# A helical minibinder against V-type ATP synthase subunit F

Target, V-type ATP synthase subunit F: MKNIACVGEREVVFPFKALGLEIRPVNTGEEAREAIEHFIKEGYVLIILQEDFVDAVSDLMAETEKVPYPAIFPIPGSRGGKGIALEVLREKIKKAIGADIF

Starting binder, 88 residues: MKILKKLLKLLEKILKIHREFSSKKGSKEELKEQVEEVKDLLEEAAEIAEENEDEMDEEEKFVARTLLAIMINIAADVIEKVKKKLKN

Here is the predicted structure of the unmutated complex.
């Protein structure tokens, strides 16, 4: 996928490489910020970001919430453990699908 | 890897619907169709992830759950915004 990028420490983003996502390894908040600015300028639709770098780009994230693209989605880092449990995701799915439009 | 690519393809479809929803003022019928389509795609993604969990190693599970979480977030956004538009 050419319009999805993954930004974070190498060990966090490396598993996404096999899917063909654009991987940007970074080690500092400044590097993460430069990466996010680059992908916004390039017109990416989704940027996956290691949550440890969110503070460095919080202003950019707030600005992107005002527009439909890109979506910047934080993910757990290597110190953040296993990520979201499947059971939690099942509950979120039930909530989203069961929402009453009327 | 086949499983993860299926999930990525479903994410791409949900992203496409989100872009279409965000770029056009749709009729009530079009908005309802977009909601039903994202719900169907999300159900399919959940089924694929659940049915194949035992075939994935921990790294693959992390990727699969990440993709699913993104799909949930985007689908919920479409559903919430359509609900708001139809209420008015």
């Amino acid at each position: 996928m050419k319009n999805i990028a993954c930004v974070g420490e190498r060990e966090v983003v490396f598993p996404f490489k096999a899917l063909g996502l654009e991987i940007r390894p970074v080690n500092t908040g400044e590097e993460a910020r430069e990466a996010i600015e680059h992908f916004i300028k390039e017109g990416y639709v989704l940027i996956i970001l290691q949550e440890d770098f969110v503070d460095a780009v919080s202003d950019l994230m707030a600005e992107t919430e005002k527009v439909p693209y890109p979506a910047i989605f934080p993910i757990p880092g290597s110190r953040g453990g296993k990520g979201i449990a499947l059971e939690v995701l099942r509950e979120k799915i039930k909530k989203a699908i069961g929402a009453d439009i009327f | 890897m086949k499983i993860l690519k299926k999930l990525l393809k479903l994410l791409e479809k949900i992203l496409k619907i989100h872009r279409e929803f965000s770029s056009k003022k749709g009729s009530k019928e079009e908005l309802k169709e977009q909601v039903e389509e994202v719900k169907d795609l999300l159900e399919e993604a959940a089924e694929i992830a659940e049915e194949n969990e035992d075939e994935m190693d921990e790294e693959e599970k992390f990727v699969a759950r990440t993709l699913l979480a993104i799909m949930i977030n985007i689908a919920a956004d479409v559903i919430e915004k359509v609900k708001k538009k139809l209420k008015n």

The site on the target was largely hydrophobic. Strand residues Leu46, Ile48 and Phe73 lay between one helix bearing Pro15, Phe16 and Leu19 and another bearing Leu86, Leu89, Arg90 and Ile93, which led into a tail ending in Ile101 and Phe102. All three binder helices met the target.

None of these binders was made or assayed, so every structure and outcome is a prediction. Each trial edited the best design so far, called the template, and was compared with it.

## Helix 1 and the flanks of the site

Trial 1 applied L8K/E12R/E43A where the binder had rested on target Leu21, Met1 and Ile97, respectively. The set was predicted to destabilize the complex. Binder Lys8 moved to target Leu19 and hydrogen-bonded to its backbone, Arg12 only grazed the target's N-terminus, and Ala43 had no lasting partner. The lost packing probably outweighed the new bond.

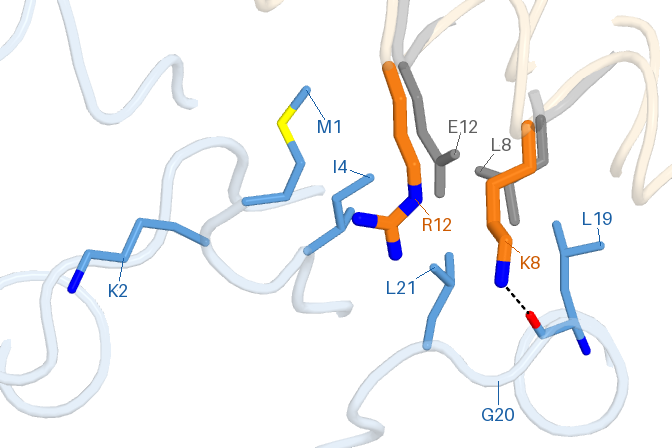
L8K/E12R near target Met1, Ile4, Leu19 and Leu21, with old side chains gray, new ones orange and target residues blue. Throughout, dashed lines are the polar contacts of just the one model drawn; the text goes by what most predictions agree on, which may be fewer bonds.

In trial 2, K5L/A46I changed a lysine that skimmed target Ala18 and Leu19 and an alanine that skimmed target Ile93. Predicted stability was about the same, and the template stayed. Binder Leu5 settled on target Leu19, and Ile46 on target Arg90 and Ile93. Other binder residues lost contact with target Leu19 and Ile93, so packing may simply have been redistributed.

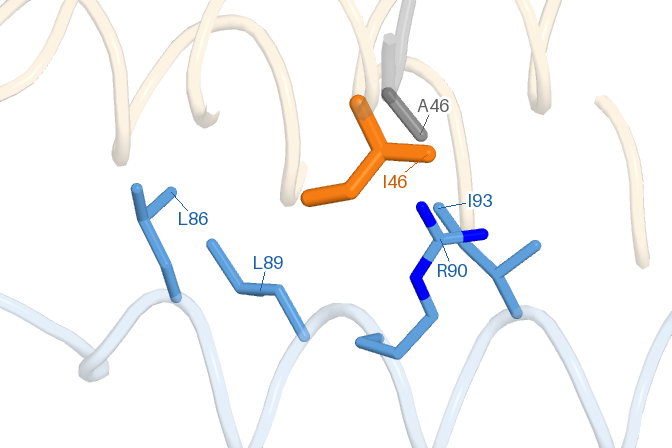
A46I beside target Leu86, Leu89, Arg90 and Ile93.

Trial 3, E12M/R65E/L67F, replaced residues that met target Met1, Leu89 and, faintly, Leu19. The modelled complex was about as stable as before, so the edits were dropped. Binder Met12 reached target Asn3 and Ile4, Glu65 lay on target Leu86 and Leu89, and Phe67 covered target Phe16, Leu19 and Leu21. The contacts did not explain why this extra packing brought no gain.

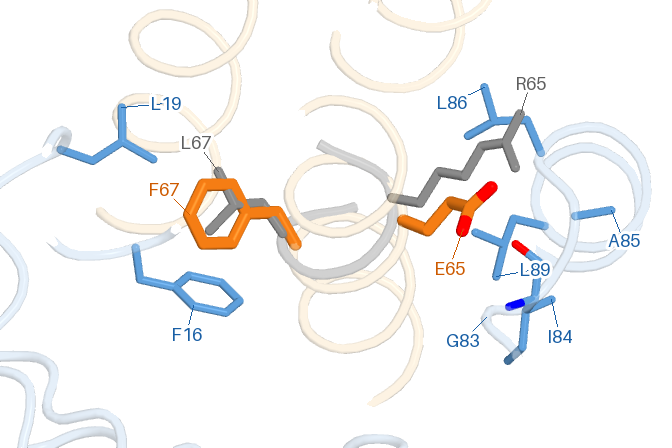
R65E/L67F with target Phe16, Leu19, Leu86 and Leu89.

Before trial 4 made L4F/R19Q/E50N, binder Leu4 touched target Leu19, Arg19 lay across target Val45 and Tyr69, and Glu50 formed a salt bridge with target Arg90. The edits were predicted to destabilize the complex. Binder Phe4 kept its partner, Gln19 lost target Tyr69, and Asn50 traded the bridge for contact with target Phe102. Either loss could have contributed.

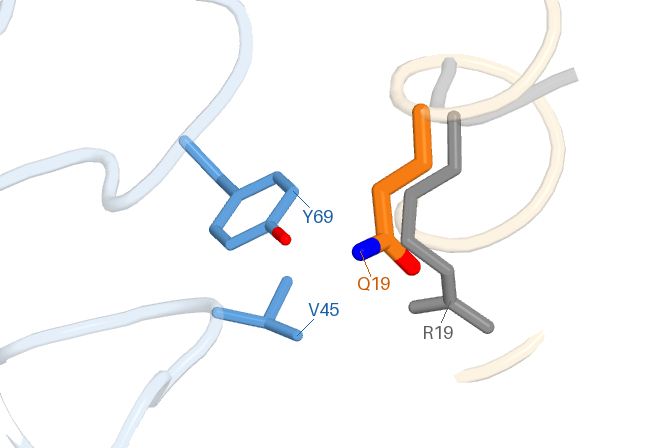
R19Q next to target Val45 and Tyr69.

Trial 5 introduced K32M/E59L at a lysine that brushed target Phe102 and a glutamate that rested on target Pro15. The prediction hardly moved, and the template was retained. Binder Met32 had no steady partner and Leu59 scarcely reached target Pro15, suggesting that neither hydrophobic side chain became usefully buried.

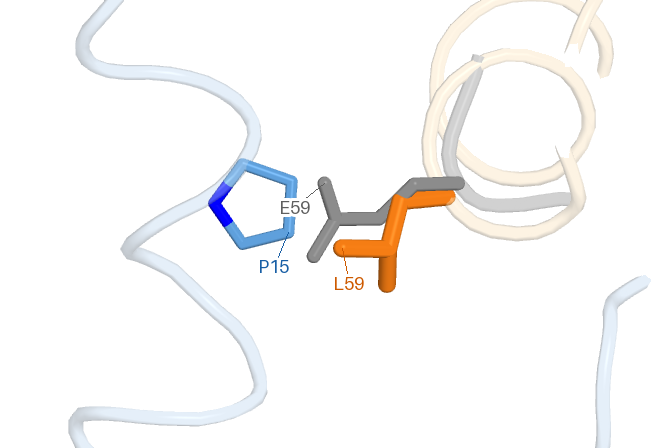
E59L beside target Pro15.

## The target's C-terminal helix

Trial 6 combined E12F/R65K/L68F. Binder Glu12 had touched target Met1, Arg65 target Leu89, and Leu68 target Leu89 and Ile93. Destabilization was predicted. Binder Phe12 stayed on target Met1, but Lys65 disengaged and Phe68 only grazed target Leu86. Helix 2 also lost contacts with target Ile93 and Ile97, perhaps because a rigid ring fitted poorly at position 68.

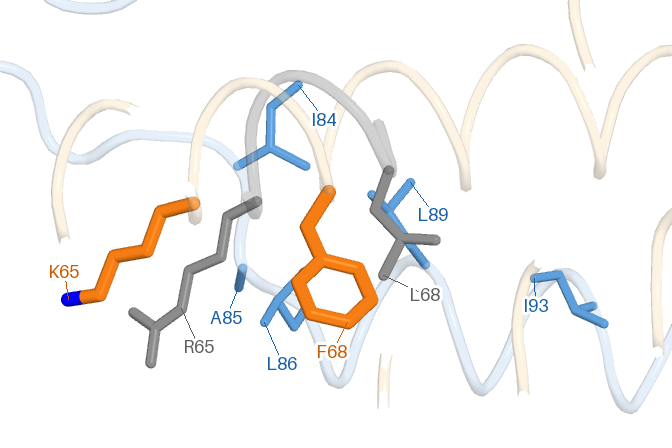
R65K/L68F facing target Leu86, Leu89 and Ile93.

In trial 7, E53R/I79V altered residues in faint contact with the target, the first at Leu86 and the second at Ala96 and Ala99. The pair was predicted to destabilize the complex. Binder Arg53 lay against target Leu86, while Val79 remained marginal. Binder Leu68 left target Ile93, but that also happened in neutral trials, so the cause was unclear.

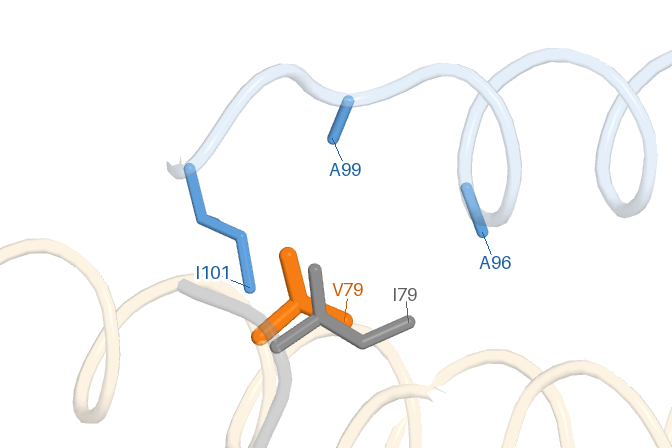
I79V near target Ala96, Ala99 and Ile101.

## The target's Pro68 loop and tail

Trial 8 made H18K/E50D, where the histidine had leaned on target Pro68 and the glutamate had paired with target Arg90. The computed effect was neutral, and the template stood. Binder Lys18 hydrogen-bonded to the backbone of target Pro68, and Asp50 preserved the salt bridge, so a shorter acid appeared adequate.

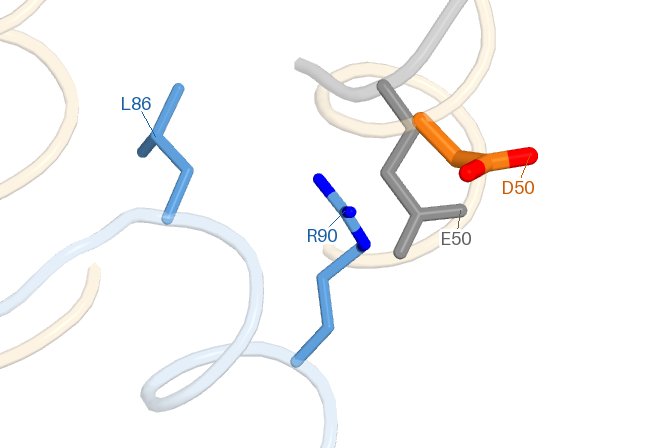
E50D with target Leu86 and Arg90.

Trial 9, H18K/R19I, changed the same histidine on target Pro68 along with the arginine on target Val45 and Tyr69. It was predicted to stabilize the complex and became the template. Binder Lys18 again made its backbone hydrogen bond, and Ile19 kept both partners. A branched hydrocarbon plausibly suited that nonpolar patch better than arginine or glutamine, although neither edit was tried alone.

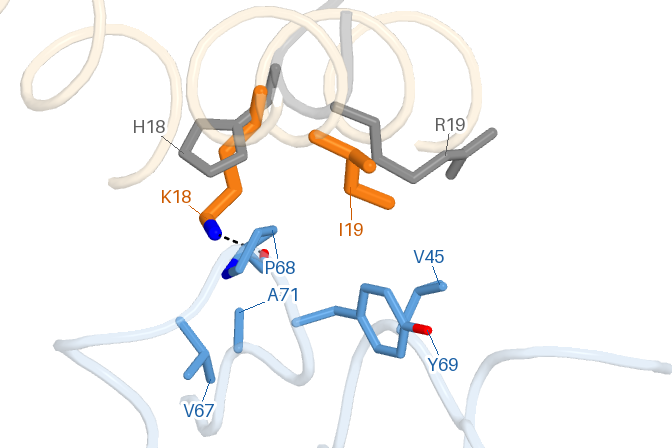
H18K/R19I against target Val45, Pro68 and Tyr69.

Trial 10 edited the binder's ends with M1S/L86I/K87H. The methionine had touched target Ala18 and the leucine target Phe102, while the lysine had no regular partner. Stabilization was predicted, and all three edits were carried forward. Binder Ser1 was free, Ile86 stayed on target Phe102, and His87 skimmed target Ile101. Binder Val35 switched from target Ile101 to Phe102 and binder Val82 gained both, so a better-enclosed tail may have been responsible.

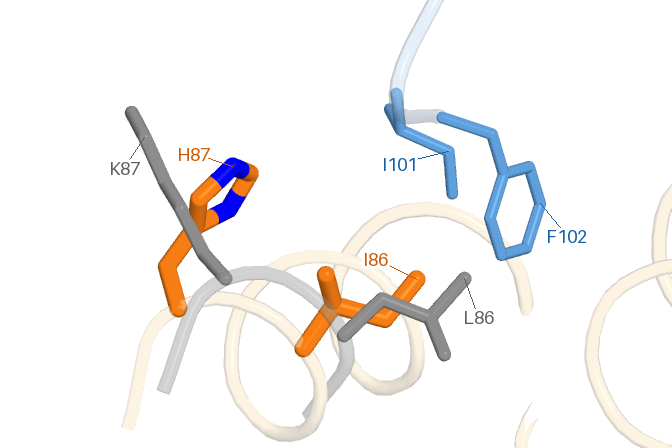
L86I/K87H beside target Ile101 and Phe102.

In trial 11, E43S/E58V replaced one glutamate lying on target Ile97 and another with no lasting contact. Predicted stability held level, and neither edit was kept. Binder Ser43 only brushed target Ile97 and Val58 found no partner, suggesting that this template depended little on either glutamate.

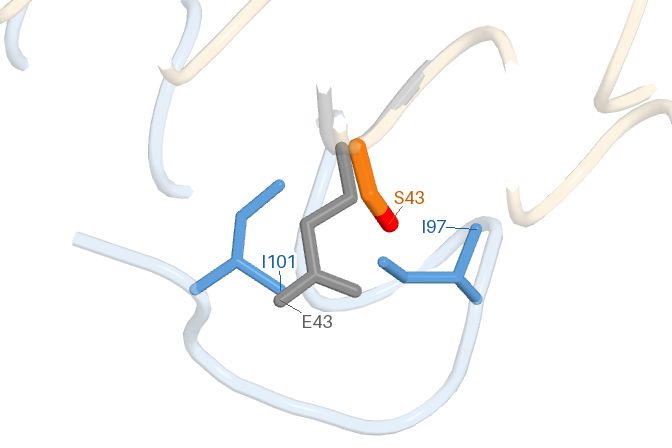
E43S near target Ile97 and Ile101.

## The target's strands

Trial 12 applied L15D/E47R to a leucine seated on target Ile4 and Leu46 and a glutamate just within reach of target Arg90. The edits were predicted to destabilize the complex. Binder Asp15 made only glancing contact with target Val45 and Leu46, and Arg47 had no steady partner. A carboxylate is costly to strip of water, so placing one against hydrophobic strands was the likely problem.

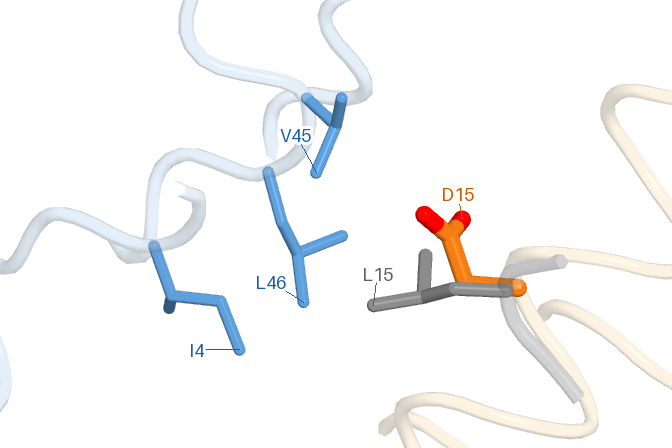
L15D with target Ile4, Val45 and Leu46.

Trial 13, A49D/N73L, changed an alanine that grazed target Leu86 and an asparagine resting on target Phe73. A large destabilization was predicted. Binder Leu73 still met that ring, and Asp49 hovered near target Leu86 and Arg90. The salt bridge to target Arg90 passed from binder Glu50 to Glu53. The added charge may have disturbed this region, or the asparagine's polar amide may have mattered.

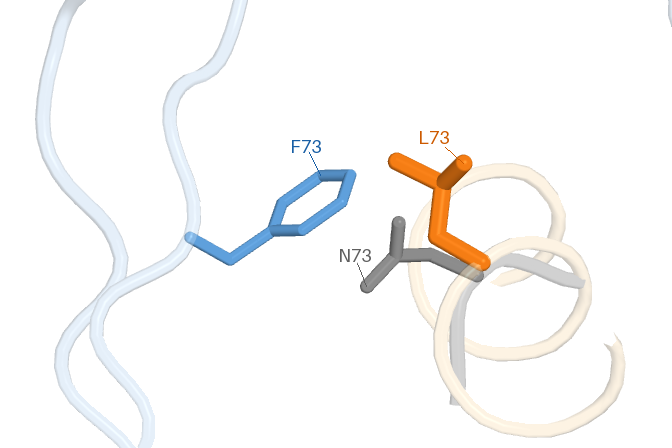
N73L against target Phe73.

Trial 14 made K32F/I70M/V82Q. In this template, binder Lys32 touched target Phe102, Ile70 sat among target Leu46, Ile48 and Phe73, and Val82 met target Ile101 and Phe102. The combination was predicted to destabilize the complex greatly. Binder Met70 kept the same neighbors, but Phe32 and Gln82 lost the tail, and binder Val35, Lys83 and Ile86 also shed contacts there. Loosening the tail probably hurt, and flexible methionine may have fitted less snugly.

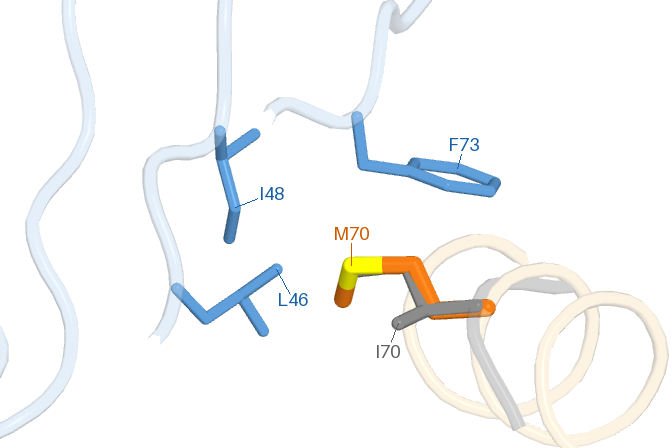
I70M among target Leu46, Ile48 and Phe73.

In trial 15, T66V/N73M replaced polar residues lying on target Phe16 and Phe73, respectively. The modelled complex was destabilized. Both contacts survived, and binder Val66 added target Ile75, but binder Val35 and Val82 lost target Phe102. Both hydrophobic replacements of binder Asn73 had now accompanied a setback, hinting at a preference for the amide without isolating it.

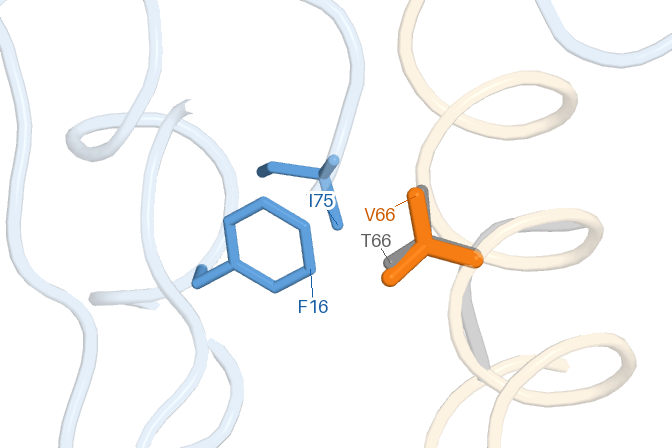
T66V with target Phe16 and Ile75.

## Binder helix 3 and its surroundings

Trial 16 introduced E53Y/R65L, where the glutamate had skimmed target Leu86 and the arginine had lain on target Leu89. The pair was predicted to stabilize the complex and entered the template. The binder shifted its pose, with Leu65 contacting target Leu89, Arg90, Ile93 and Phe102. Target Phe102 left binder Lys32 and Val35 and also met binder Ala49 and Tyr53. Together the edits seemed to build a hydrophobic cluster where charged side chains had been.

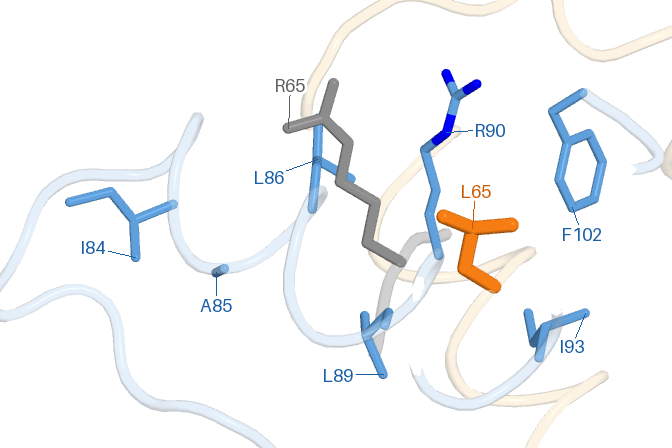
R65L among target Leu89, Arg90, Ile93 and Phe102.

Trial 17 combined K5E/A69G/A76N. Binder Lys5 had brushed target Ala18 and Leu19, Ala69 had sat on target Phe73, and Ala76 had no steady partner. The computed result was a destabilized complex. Binder Glu5 and Asn76 only grazed the target, and Gly69 had little hold on target Phe73. Glycine removes a methyl group and tends to loosen helices, either of which could have contributed.

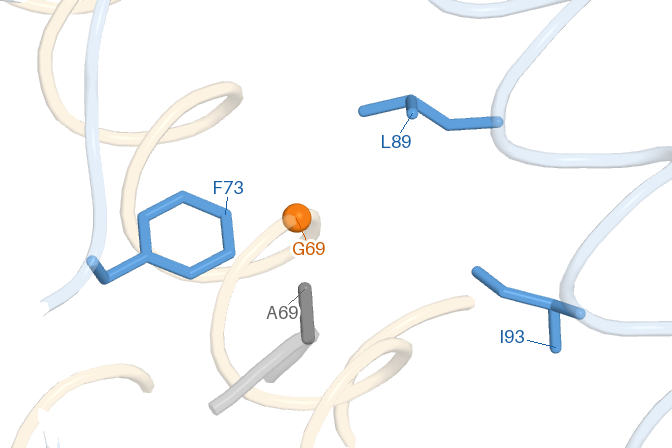
A69G near target Phe73, Leu89 and Ile93.

Trial 18, E58G/I70A, changed a glutamate now resting on target Lys82 and the isoleucine among target Leu46, Ile48 and Phe73. It was predicted to destabilize the complex. Binder Gly58 lost its contact, and Ala70 kept only target Phe73. The pose moved, taking binder Ala49, Glu50 and Tyr53 off the tail. Alanine was probably too small to fill the space over the strands.

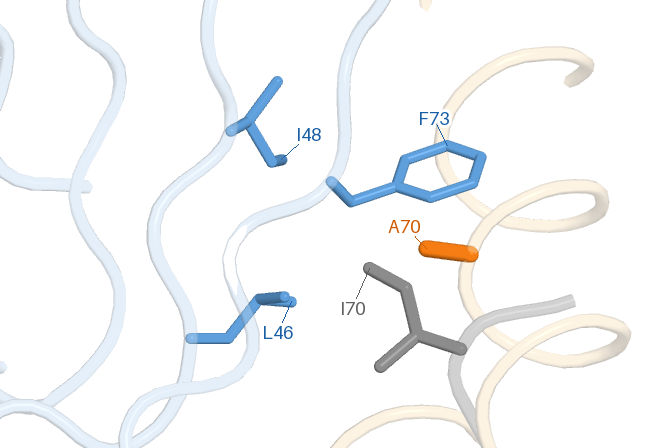
I70A with target Leu46, Ile48 and Phe73.

In trial 19, E51D/E59A altered a glutamate without a lasting partner and another lying on target Pro15. Predicted stability was essentially unchanged, and the template stayed. Binder Asp51 remained free and Ala59 still reached target Pro15. As in trial 5, the charge at position 59 appeared dispensable.

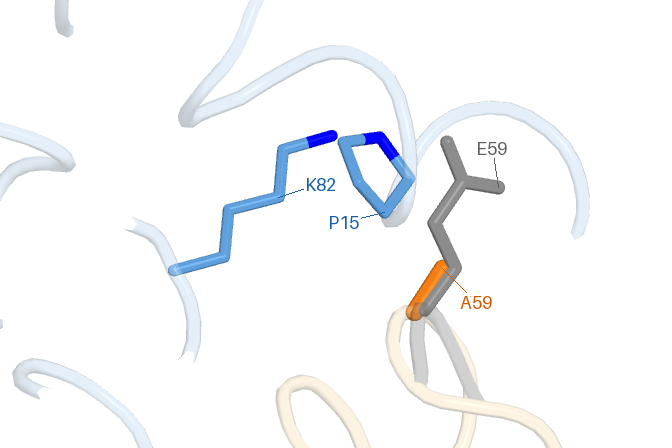
E59A near target Pro15 and Lys82.

## The whole interface

The best design came from trial 16 and carried M1S/H18K/R19I/E53Y/R65L/L86I/K87H. Together these edits were predicted to stabilize the complex greatly relative to the start, and the interface was modelled with confidence.

Final binder: SKILKKLLKLLEKILKIKIEFSSKKGSKEELKEQVEEVKDLLEEAAEIAEENYDEMDEEEKFVALTLLAIMINIAADVIEKVKKKIHN

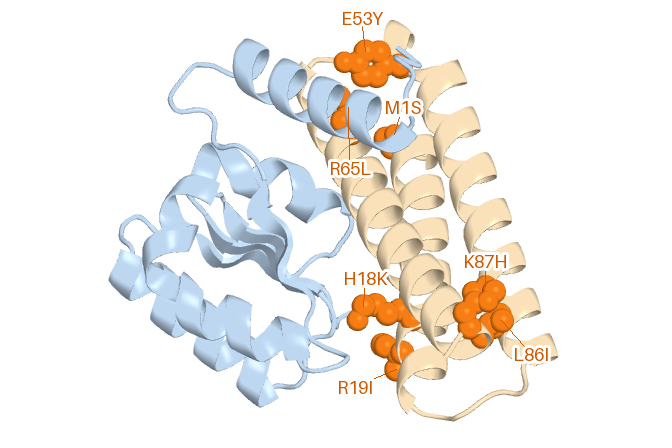
The final complex, with the target pale blue, the binder pale orange and side chains that differ from the start as orange spheres.

The predictions favored a mostly hydrophobic face centered on binder helix 3. Binder Ile70 and the small Ala69 covered the target's strands, helped by Leu15 from helix 1, while asparagine remained the preferred residue at binder position 73. Binder Phe62, Val63 and Thr66 gathered around target Phe16. The aliphatic binder residues Leu65, Leu68 and Ile72 met target Ile93, and the aromatic Tyr53 of helix 2 helped enclose target Phe102.

Along helix 1, the favored design had leucines at positions 4 and 8 for target Leu19, a hydrogen-bond donor at 18 for the backbone of target Pro68, and a branched hydrophobe at 19 for target Val45. Binder position 59 tolerated varied side chains.

Since edits always came in groups, the features to avoid were inferred. The predictions disfavored designs with charge at binder positions 8, 15 or 49, a bulky ring at 68, glycine at 69, a smaller or more flexible residue at 70, or a hydrophobe at 73. Extra contacts alone were not enough: the favored designs matched side-chain shape to the site and kept the target's tail packed against the binder.